# Reading a nanobody interface on a tetratricopeptide repeat protein

A methionine lies among valines and leucines on a helical face of the target, a tetratricopeptide repeat-containing protein from Archangiaceae. The binder is a nanobody, numbered sequentially along its chain. Every structure and binding outcome here comes from computation, with no measurement behind it.

Target sequence: MRGRQRRTLDDLLREADLRENDGIFLRATALWKWALWLEPKRTELHERLASTYERMDLRIEAREHLRKAASHYTILGDVDRLVRTMERLQVLSPGK

Starting nanobody: EVQLVESGGGLVQAGGSLRLSCVASGIDISDDIMAWYRQPPGNERDWVATIFGDNIHYADSVKGRFTVSRDNAKNTLYLQMNSLEPEDTATYYCWDVDTNIWGQGTLVTVSS

Computed backbone of the complex, before any changes:
Amino acid sequence: MRGRQRRTLDDLLREADLRENDGIFLRATALWKWALWLEPKRTELHERLASTYERMDLRIEAREHLRKAASHYTILGDVDRLVRTMERLQVLSPGK
Amino acid sequence: EVQLVESGGGLVQAGGSLRLSCVASGIDISDDIMAWYRQPPGNERDWVATIFGDNIHYADSVKGRFTVSRDNAKNTLYLQMNSLEPEDTATYYCWDVDTNIWGQGTLVTVSS
């Protein structure tokens, strides 16, 4: 364990937003991943990671996170988010 | 080579039924997220259904009329389409989300 005060989930999310807005994308992705490690069921964080990876022009990484989001939304039965995620996956698909 | 091949499309009268098949080769689709999409003439592709494990979801426009099933031994995904309407006329596509492979599509035409 680290020797420092443990950061709350809200602190990580707030800093990740700030770093993304500042264009510090690698830091933002690291913070989103840390938040996901703390709460793996926060499926919307996969969507945030995908958006940040898209800004970095990293299509493979972006697609990987959208696929993880789609699998979660399918299991949860969240049809609206599933369909929107599938539409984003189509845009990143080579066969469009 | 990895591919998905749809079949079973054709001309059918309104109220009729068709069963579409999507046969996968070069990949095992058993644990993948699989989807059916359709593209009506002159329109964009629309979501029809998604299957992942035992979880299956349908578009409201087809719910109760269409049924997705999978035969893992044959590496095949099915779409049973009942009570077909002219609005169901489209090219139907099978998509493996995990591998990002699309089939070539199979045309379904529903006449009045």

Each mutant carries substitutions in the nanobody and is compared with the template, the best design so far.

## I33L/N55D

I33 in CDR1 rests on target A70 and S71, and N55 in CDR2 on target T74. Is I33L/N55D a stronger binder, a weaker one, or unchanged?

Predicted binding is about unchanged, so the template stays. L33 keeps only A70, while D55 adds I75 to T74, perhaps an even trade.

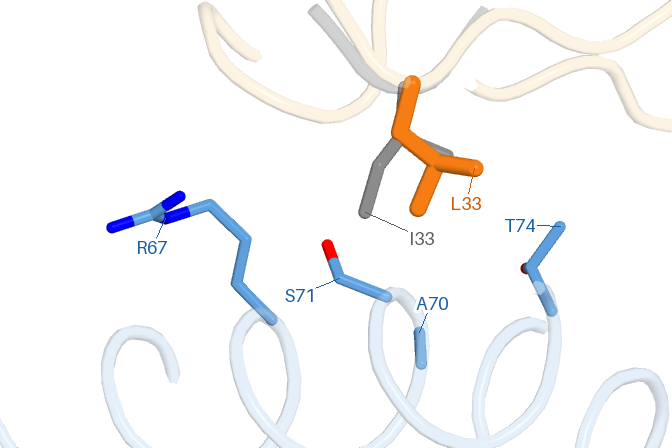
I33L near target A70 and S71, with the old side chain gray, the new one orange and target residues blue. In every panel, a dashed line is a polar contact in that particular model; the description keeps to bonds found in a majority of the models.

## I33A/T50Q

I33 touches target A70 and S71, while T50 in CDR2 meets target L82 and M86. Does I33A/T50Q hurt binding?

Yes, predicted binding suffers badly, and no reliable pose emerges. Alanine may leave a gap, or polar glutamine may suit the greasy patch poorly.

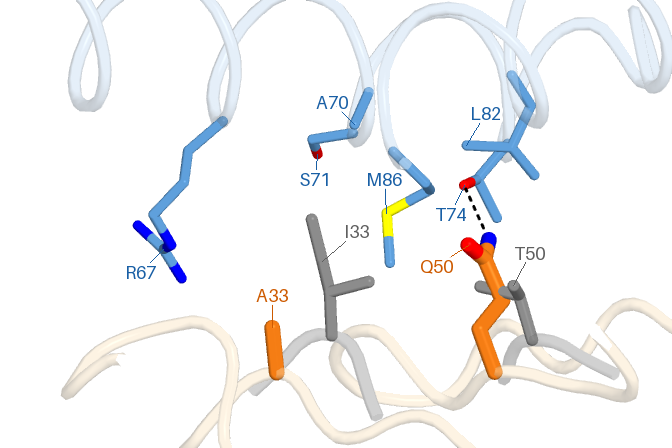
I33A/T50Q near target A70, S71, L82 and M86.

## I33W/F52Y

Next to I33 and its contacts with target A70 and S71, F52 in CDR2 covers target S71, T74 and I75. Does I33W/F52Y gain binding?

No, it is predicted to lose binding. W33 adds target R67 and Y52 keeps the old contacts, but binder T50 leaves L82 and binder D98 stops packing against R67. The added bulk may shift the fit.

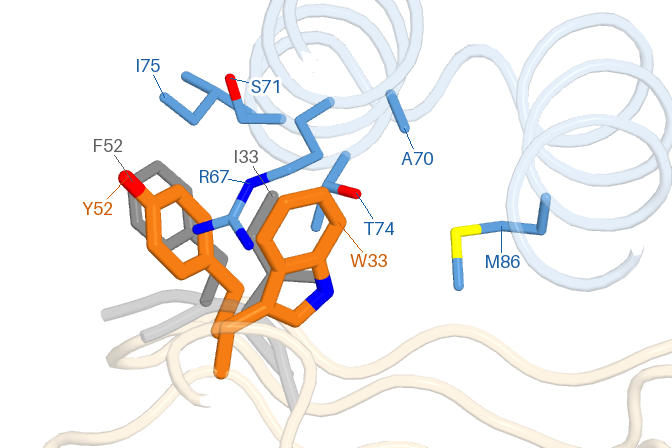
I33W/F52Y near target R67, A70, S71, T74 and I75.

## F52L/D54E

F52 lies against target S71, T74 and I75, whereas its CDR2 neighbor D54 has no lasting contact. How does predicted affinity respond to F52L/D54E?

It rises, and this mutant becomes the template. L52 touches the same residues and E54 still touches nothing steadily. Leucine may fit the helix more comfortably, but the contacts do not explain the gain.

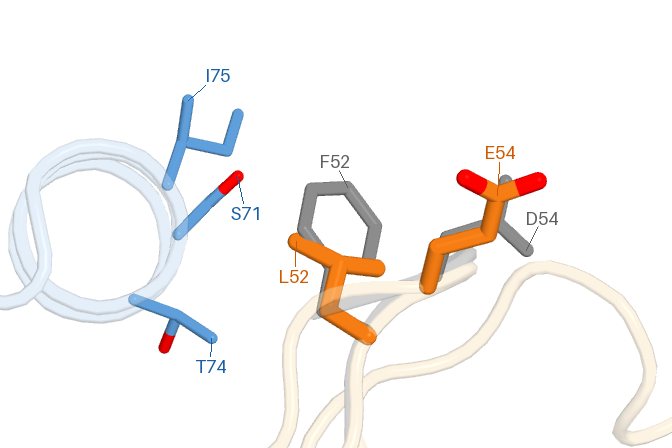
F52L/D54E near target S71, T74 and I75.

## L52V/V97D

L52 contacts target S71, T74 and I75, and the backbone of V97 in CDR3 hydrogen-bonds to target R63. Is L52V/V97D stronger, weaker or no different?

It is predicted to be much weaker, with no dependable pose. Valine may be too short at 52, or aspartate may bring charge too near the hydrophobic patch.

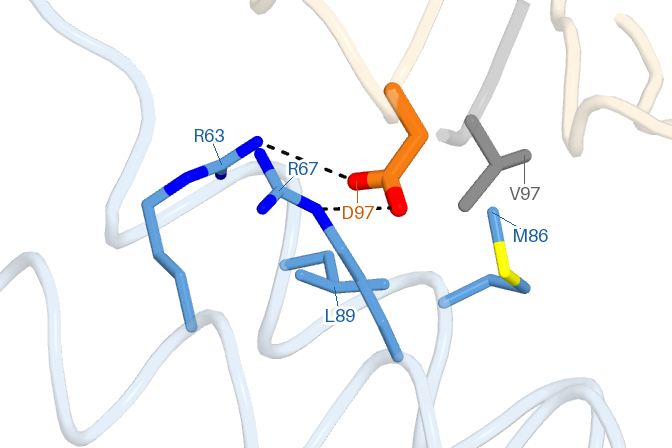
V97D near target R63, R67, M86 and L89.

## T50W/N100G

T50 touches target L82 and M86, and N100 in CDR3 hydrogen-bonds to target R63 and S93. Would T50W/N100G harm binding?

Yes, predicted binding suffers. W50 adds target V83, but G100 only grazes its partners and binder I33 moves from A70 and S71 to R67. Both lost hydrogen bonds and crowding are plausible causes.

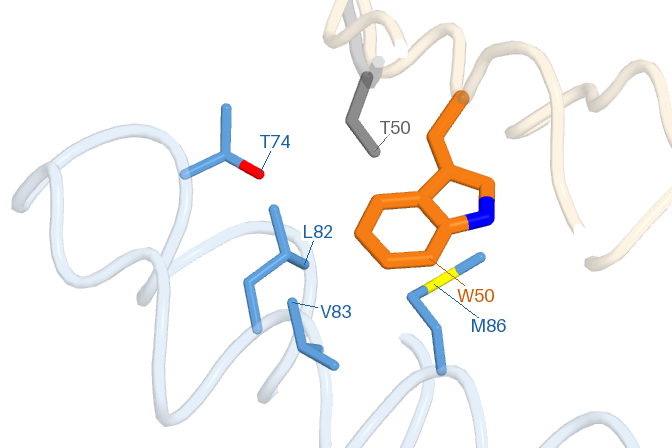
T50W near target T74, L82, V83 and M86.

## T50G/L52F

T50 sits against target L82 and M86, and L52 against target S71, T74 and I75. Is T50G/L52F a gain-of-binding mutant?

No, the predicted loss is large and the pose uncertain. The starting design docks with F52, so suspicion falls on glycine, which removes packing and may loosen the strand.

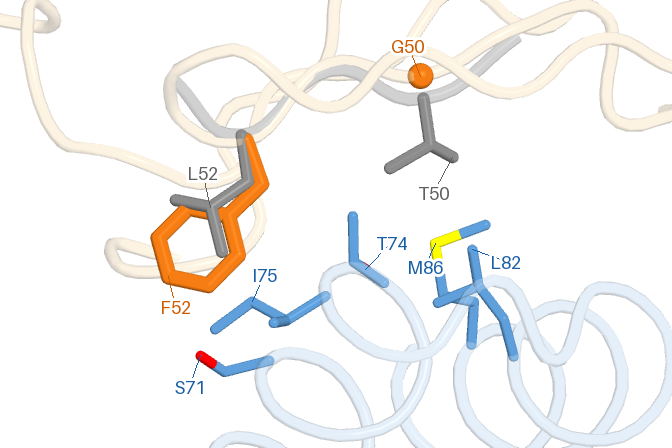
T50G/L52F laid onto the template's pose, near target S71, T74, I75, L82 and M86.

## H57T/D98E

H57 in CDR2 hydrogen-bonds to the backbone of target T74 and touches T74, G77 and V79. In this template, D98 in CDR3 only brushes target R63 and R67. What does H57T/D98E do to predicted affinity?

It falls, although T57 keeps the hydrogen bond and E98 forms a salt bridge with R67. Binder N100 loses its bond to R63, T50 leaves M86 and L52 leaves T74, which may outweigh the new bridge.

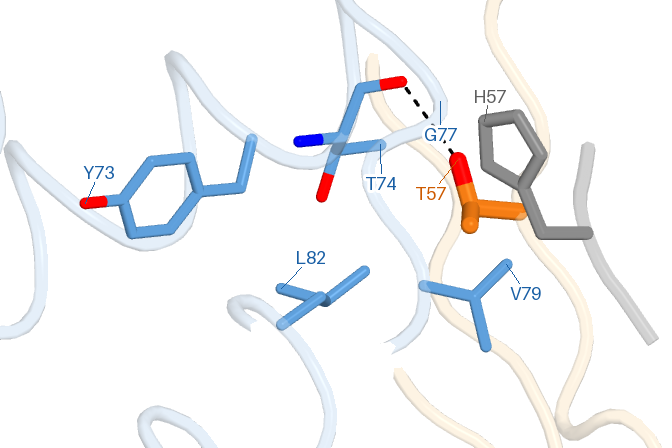
H57T near target T74, G77, V79 and L82.

## I33M/N100D

I33 rests on target A70 and S71, while N100 hydrogen-bonds to target R63 and S93. Where does I33M/N100D belong: stronger, weaker or unchanged?

It is a stronger binder in the prediction and becomes the template. D100 keeps the bond to S93 and forms a salt bridge with R63, while flexible M33 spans A70 and M86. Pairing an acid with the arginine is an appealing explanation, though either substitution could contribute.

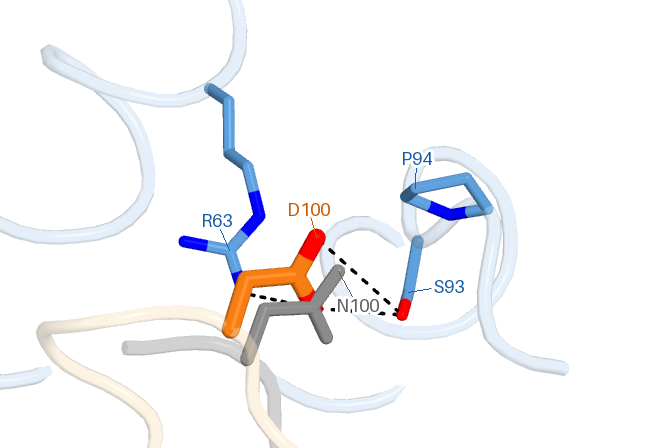
N100D near target R63, S93 and P94.

## L52Y/N55T

L52 covers target S71, T74 and I75, and N55 also touches T74. Does L52Y/N55T cost any binding?

Yes, predicted binding drops. Both new residues keep the old partners and binder M33 adds S71, so the contacts leave the loss unexplained.

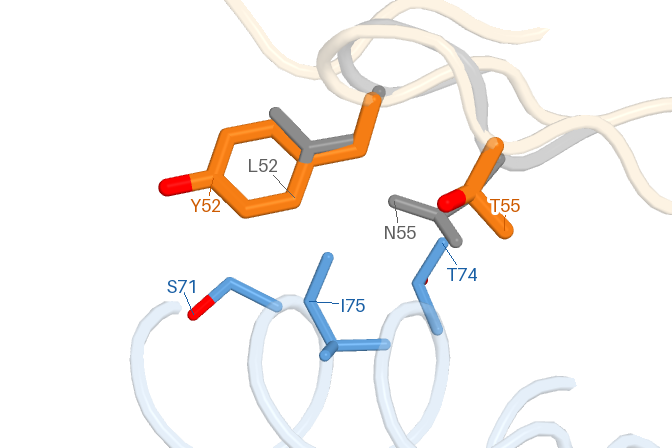
L52Y/N55T near target S71, T74 and I75.

## H57V/W95S

H57 bonds to the backbone of target T74 and touches G77 and V79. W95 in CDR3 lies across target M86, L89 and Q90. Should H57V/W95S count as a gain?

Yes, it is predicted to gain binding, and it becomes the template. V57 gives up the hydrogen bond but packs against T74, V79 and L82, and S95 makes no steady contact. Binder Y37 now touches M86 and hydrogen-bonds to its backbone. Valine may suit the nonpolar patch, and removing tryptophan may let the framework settle closer.

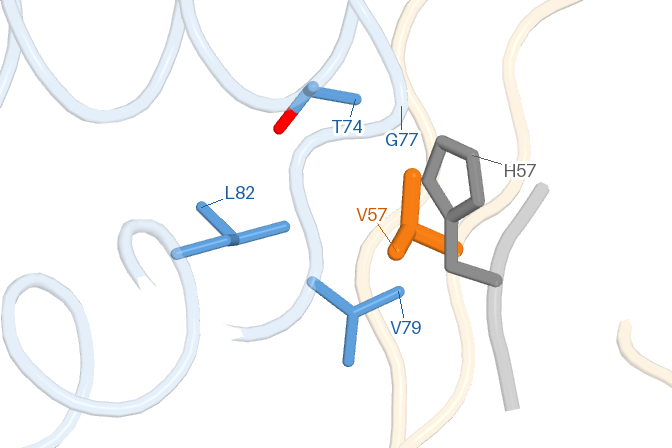
H57V near target T74, G77, V79 and L82.

## V57I/Y58I

V57 contacts target T74, V79 and L82, while Y58 in CDR2 scarcely reaches V79. Which way does V57I/Y58I move predicted affinity?

It falls. I57 adds G77 and I58 remains marginal. Binder W47 gains a backbone hydrogen bond to target E87, but binder R45 approaches target K96, and repulsion between these positive charges may contribute.

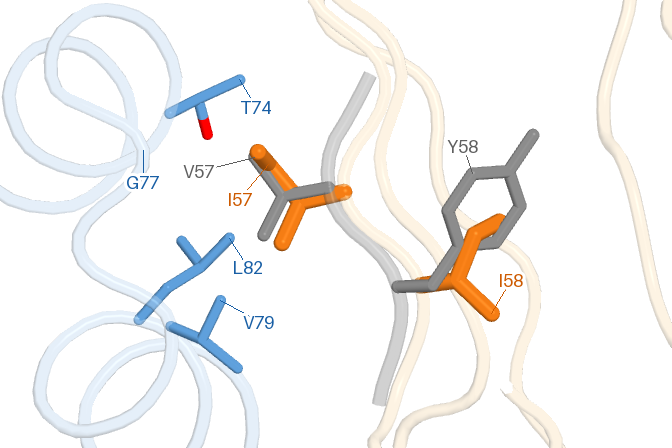
V57I/Y58I near target T74, G77, V79 and L82.

## D98Y/D100H

D98 now forms a salt bridge with target R67, while D100 bridges to target R63 and bonds to S93. Is D98Y/D100H stronger, weaker or about equal?

It is predicted to be far weaker. Y98 hardly reaches R67, H100 touches only target P94, and binder V97 loses its backbone bond to R63. CDR3 appears to lose its hold on both arginines.

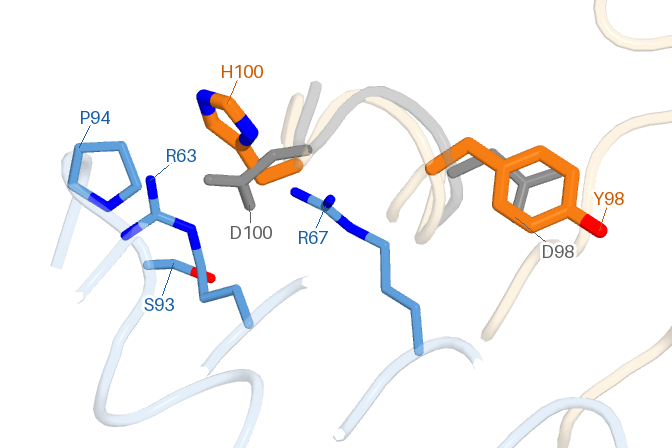
D98Y/D100H near target R63, R67, S93 and P94.

## L52Y/D98I

L52 touches target S71 and I75 in this template, and D98 pairs with target R67. Does L52Y/D98I damage binding?

Yes, predicted binding suffers heavily. Y52 adds T74, but I98 only skims R67, and binder V97 packs against R67 while losing its bond to R63. A branched hydrophobic residue at 98 may distort the loop.

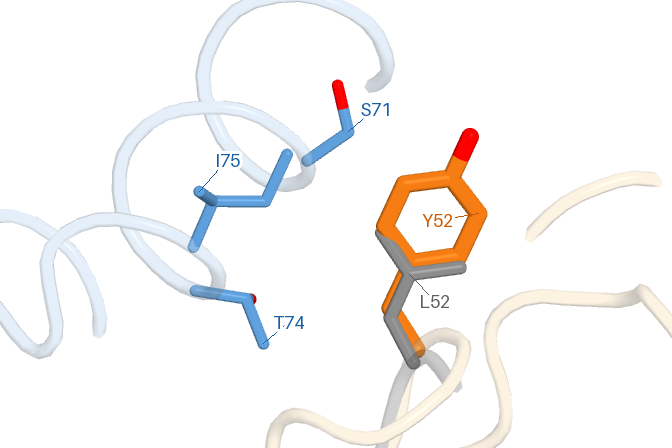
L52Y near target S71, T74 and I75.

## L52Y/Y58N

L52 meets target S71 and I75, and Y58 grazes target V79. Does L52Y/Y58N qualify as a gain?

No, predicted binding is neutral, and the template stays. Y52 adds T74, N58 remains peripheral, and binder R45 gains a backbone hydrogen bond to target Q90. Tyrosine seems tolerable at 52 here, which points to D98I for the preceding loss.

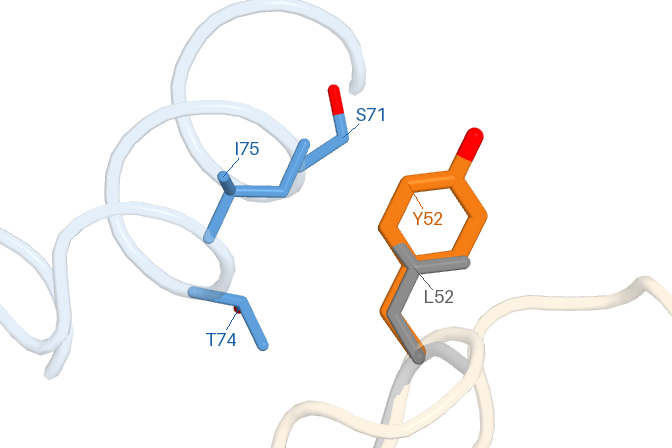
L52Y beside target S71, T74 and I75.

## L52Y/D98N

L52 rests on target S71 and I75, and D98 bridges to target R67. What happens to predicted affinity with L52Y/D98N?

It holds about steady, leaving the template in place. Y52 adds T74 and binder R45 again bonds to Q90, while N98 has little contact with R67. This mutant differs from L52Y/D98I only at 98, so a small polar side chain seems to matter more there than the salt bridge.

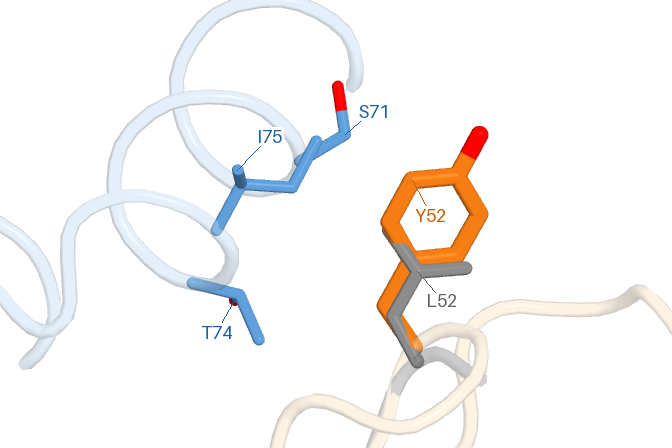
L52Y against target S71, T74 and I75.

## The resulting design

The best design carries I33M/F52L/D54E/H57V/W95S/N100D. It is predicted to bind far better than the start, with a confidently modelled interface.

Final nanobody: EVQLVESGGGLVQAGGSLRLSCVASGIDISDDMMAWYRQPPGNERDWVATILGENIVYADSVKGRFTVSRDNAKNTLYLQMNSLEPEDTATYYCSDVDTDIWGQGTLVTVSS

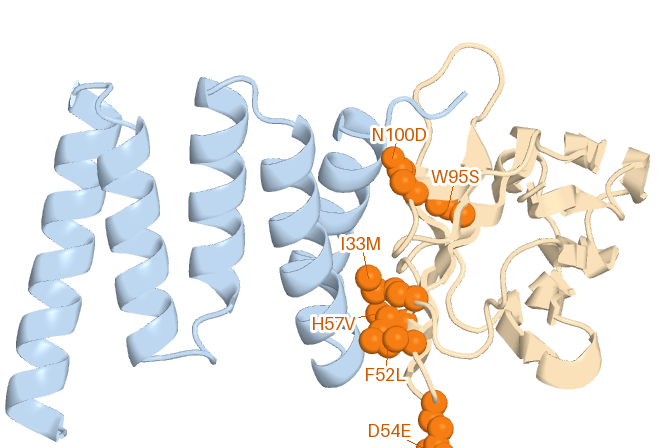
The whole final complex, with the target pale blue, the binder pale orange and side chains that differ from the start as orange spheres.

## What this target wants

The predictions favor moderately sized hydrophobic side chains along the helices: binder M33 on target A70 and S71, L52 on S71 and I75, and V57 on T74, V79 and L82. Tyrosine can also serve at 52. Binder Y37 and W47 cover target M86, and binder W102 meets Q90 and S93. Position 95 can be small, at least alongside V57. Threonine is the safest choice at 50, since every mutant replacing it fares worse.

At the charged edge, the predictions favor binder D100 facing target R63 and S93, aspartate or asparagine at 98 near target R67, and an intact bond from the binder V97 backbone to R63. They disfavor bulky or hydrophobic residues at 98 and the loss of both acids together. Because the substitutions come in pairs, most single-position preferences remain inferences.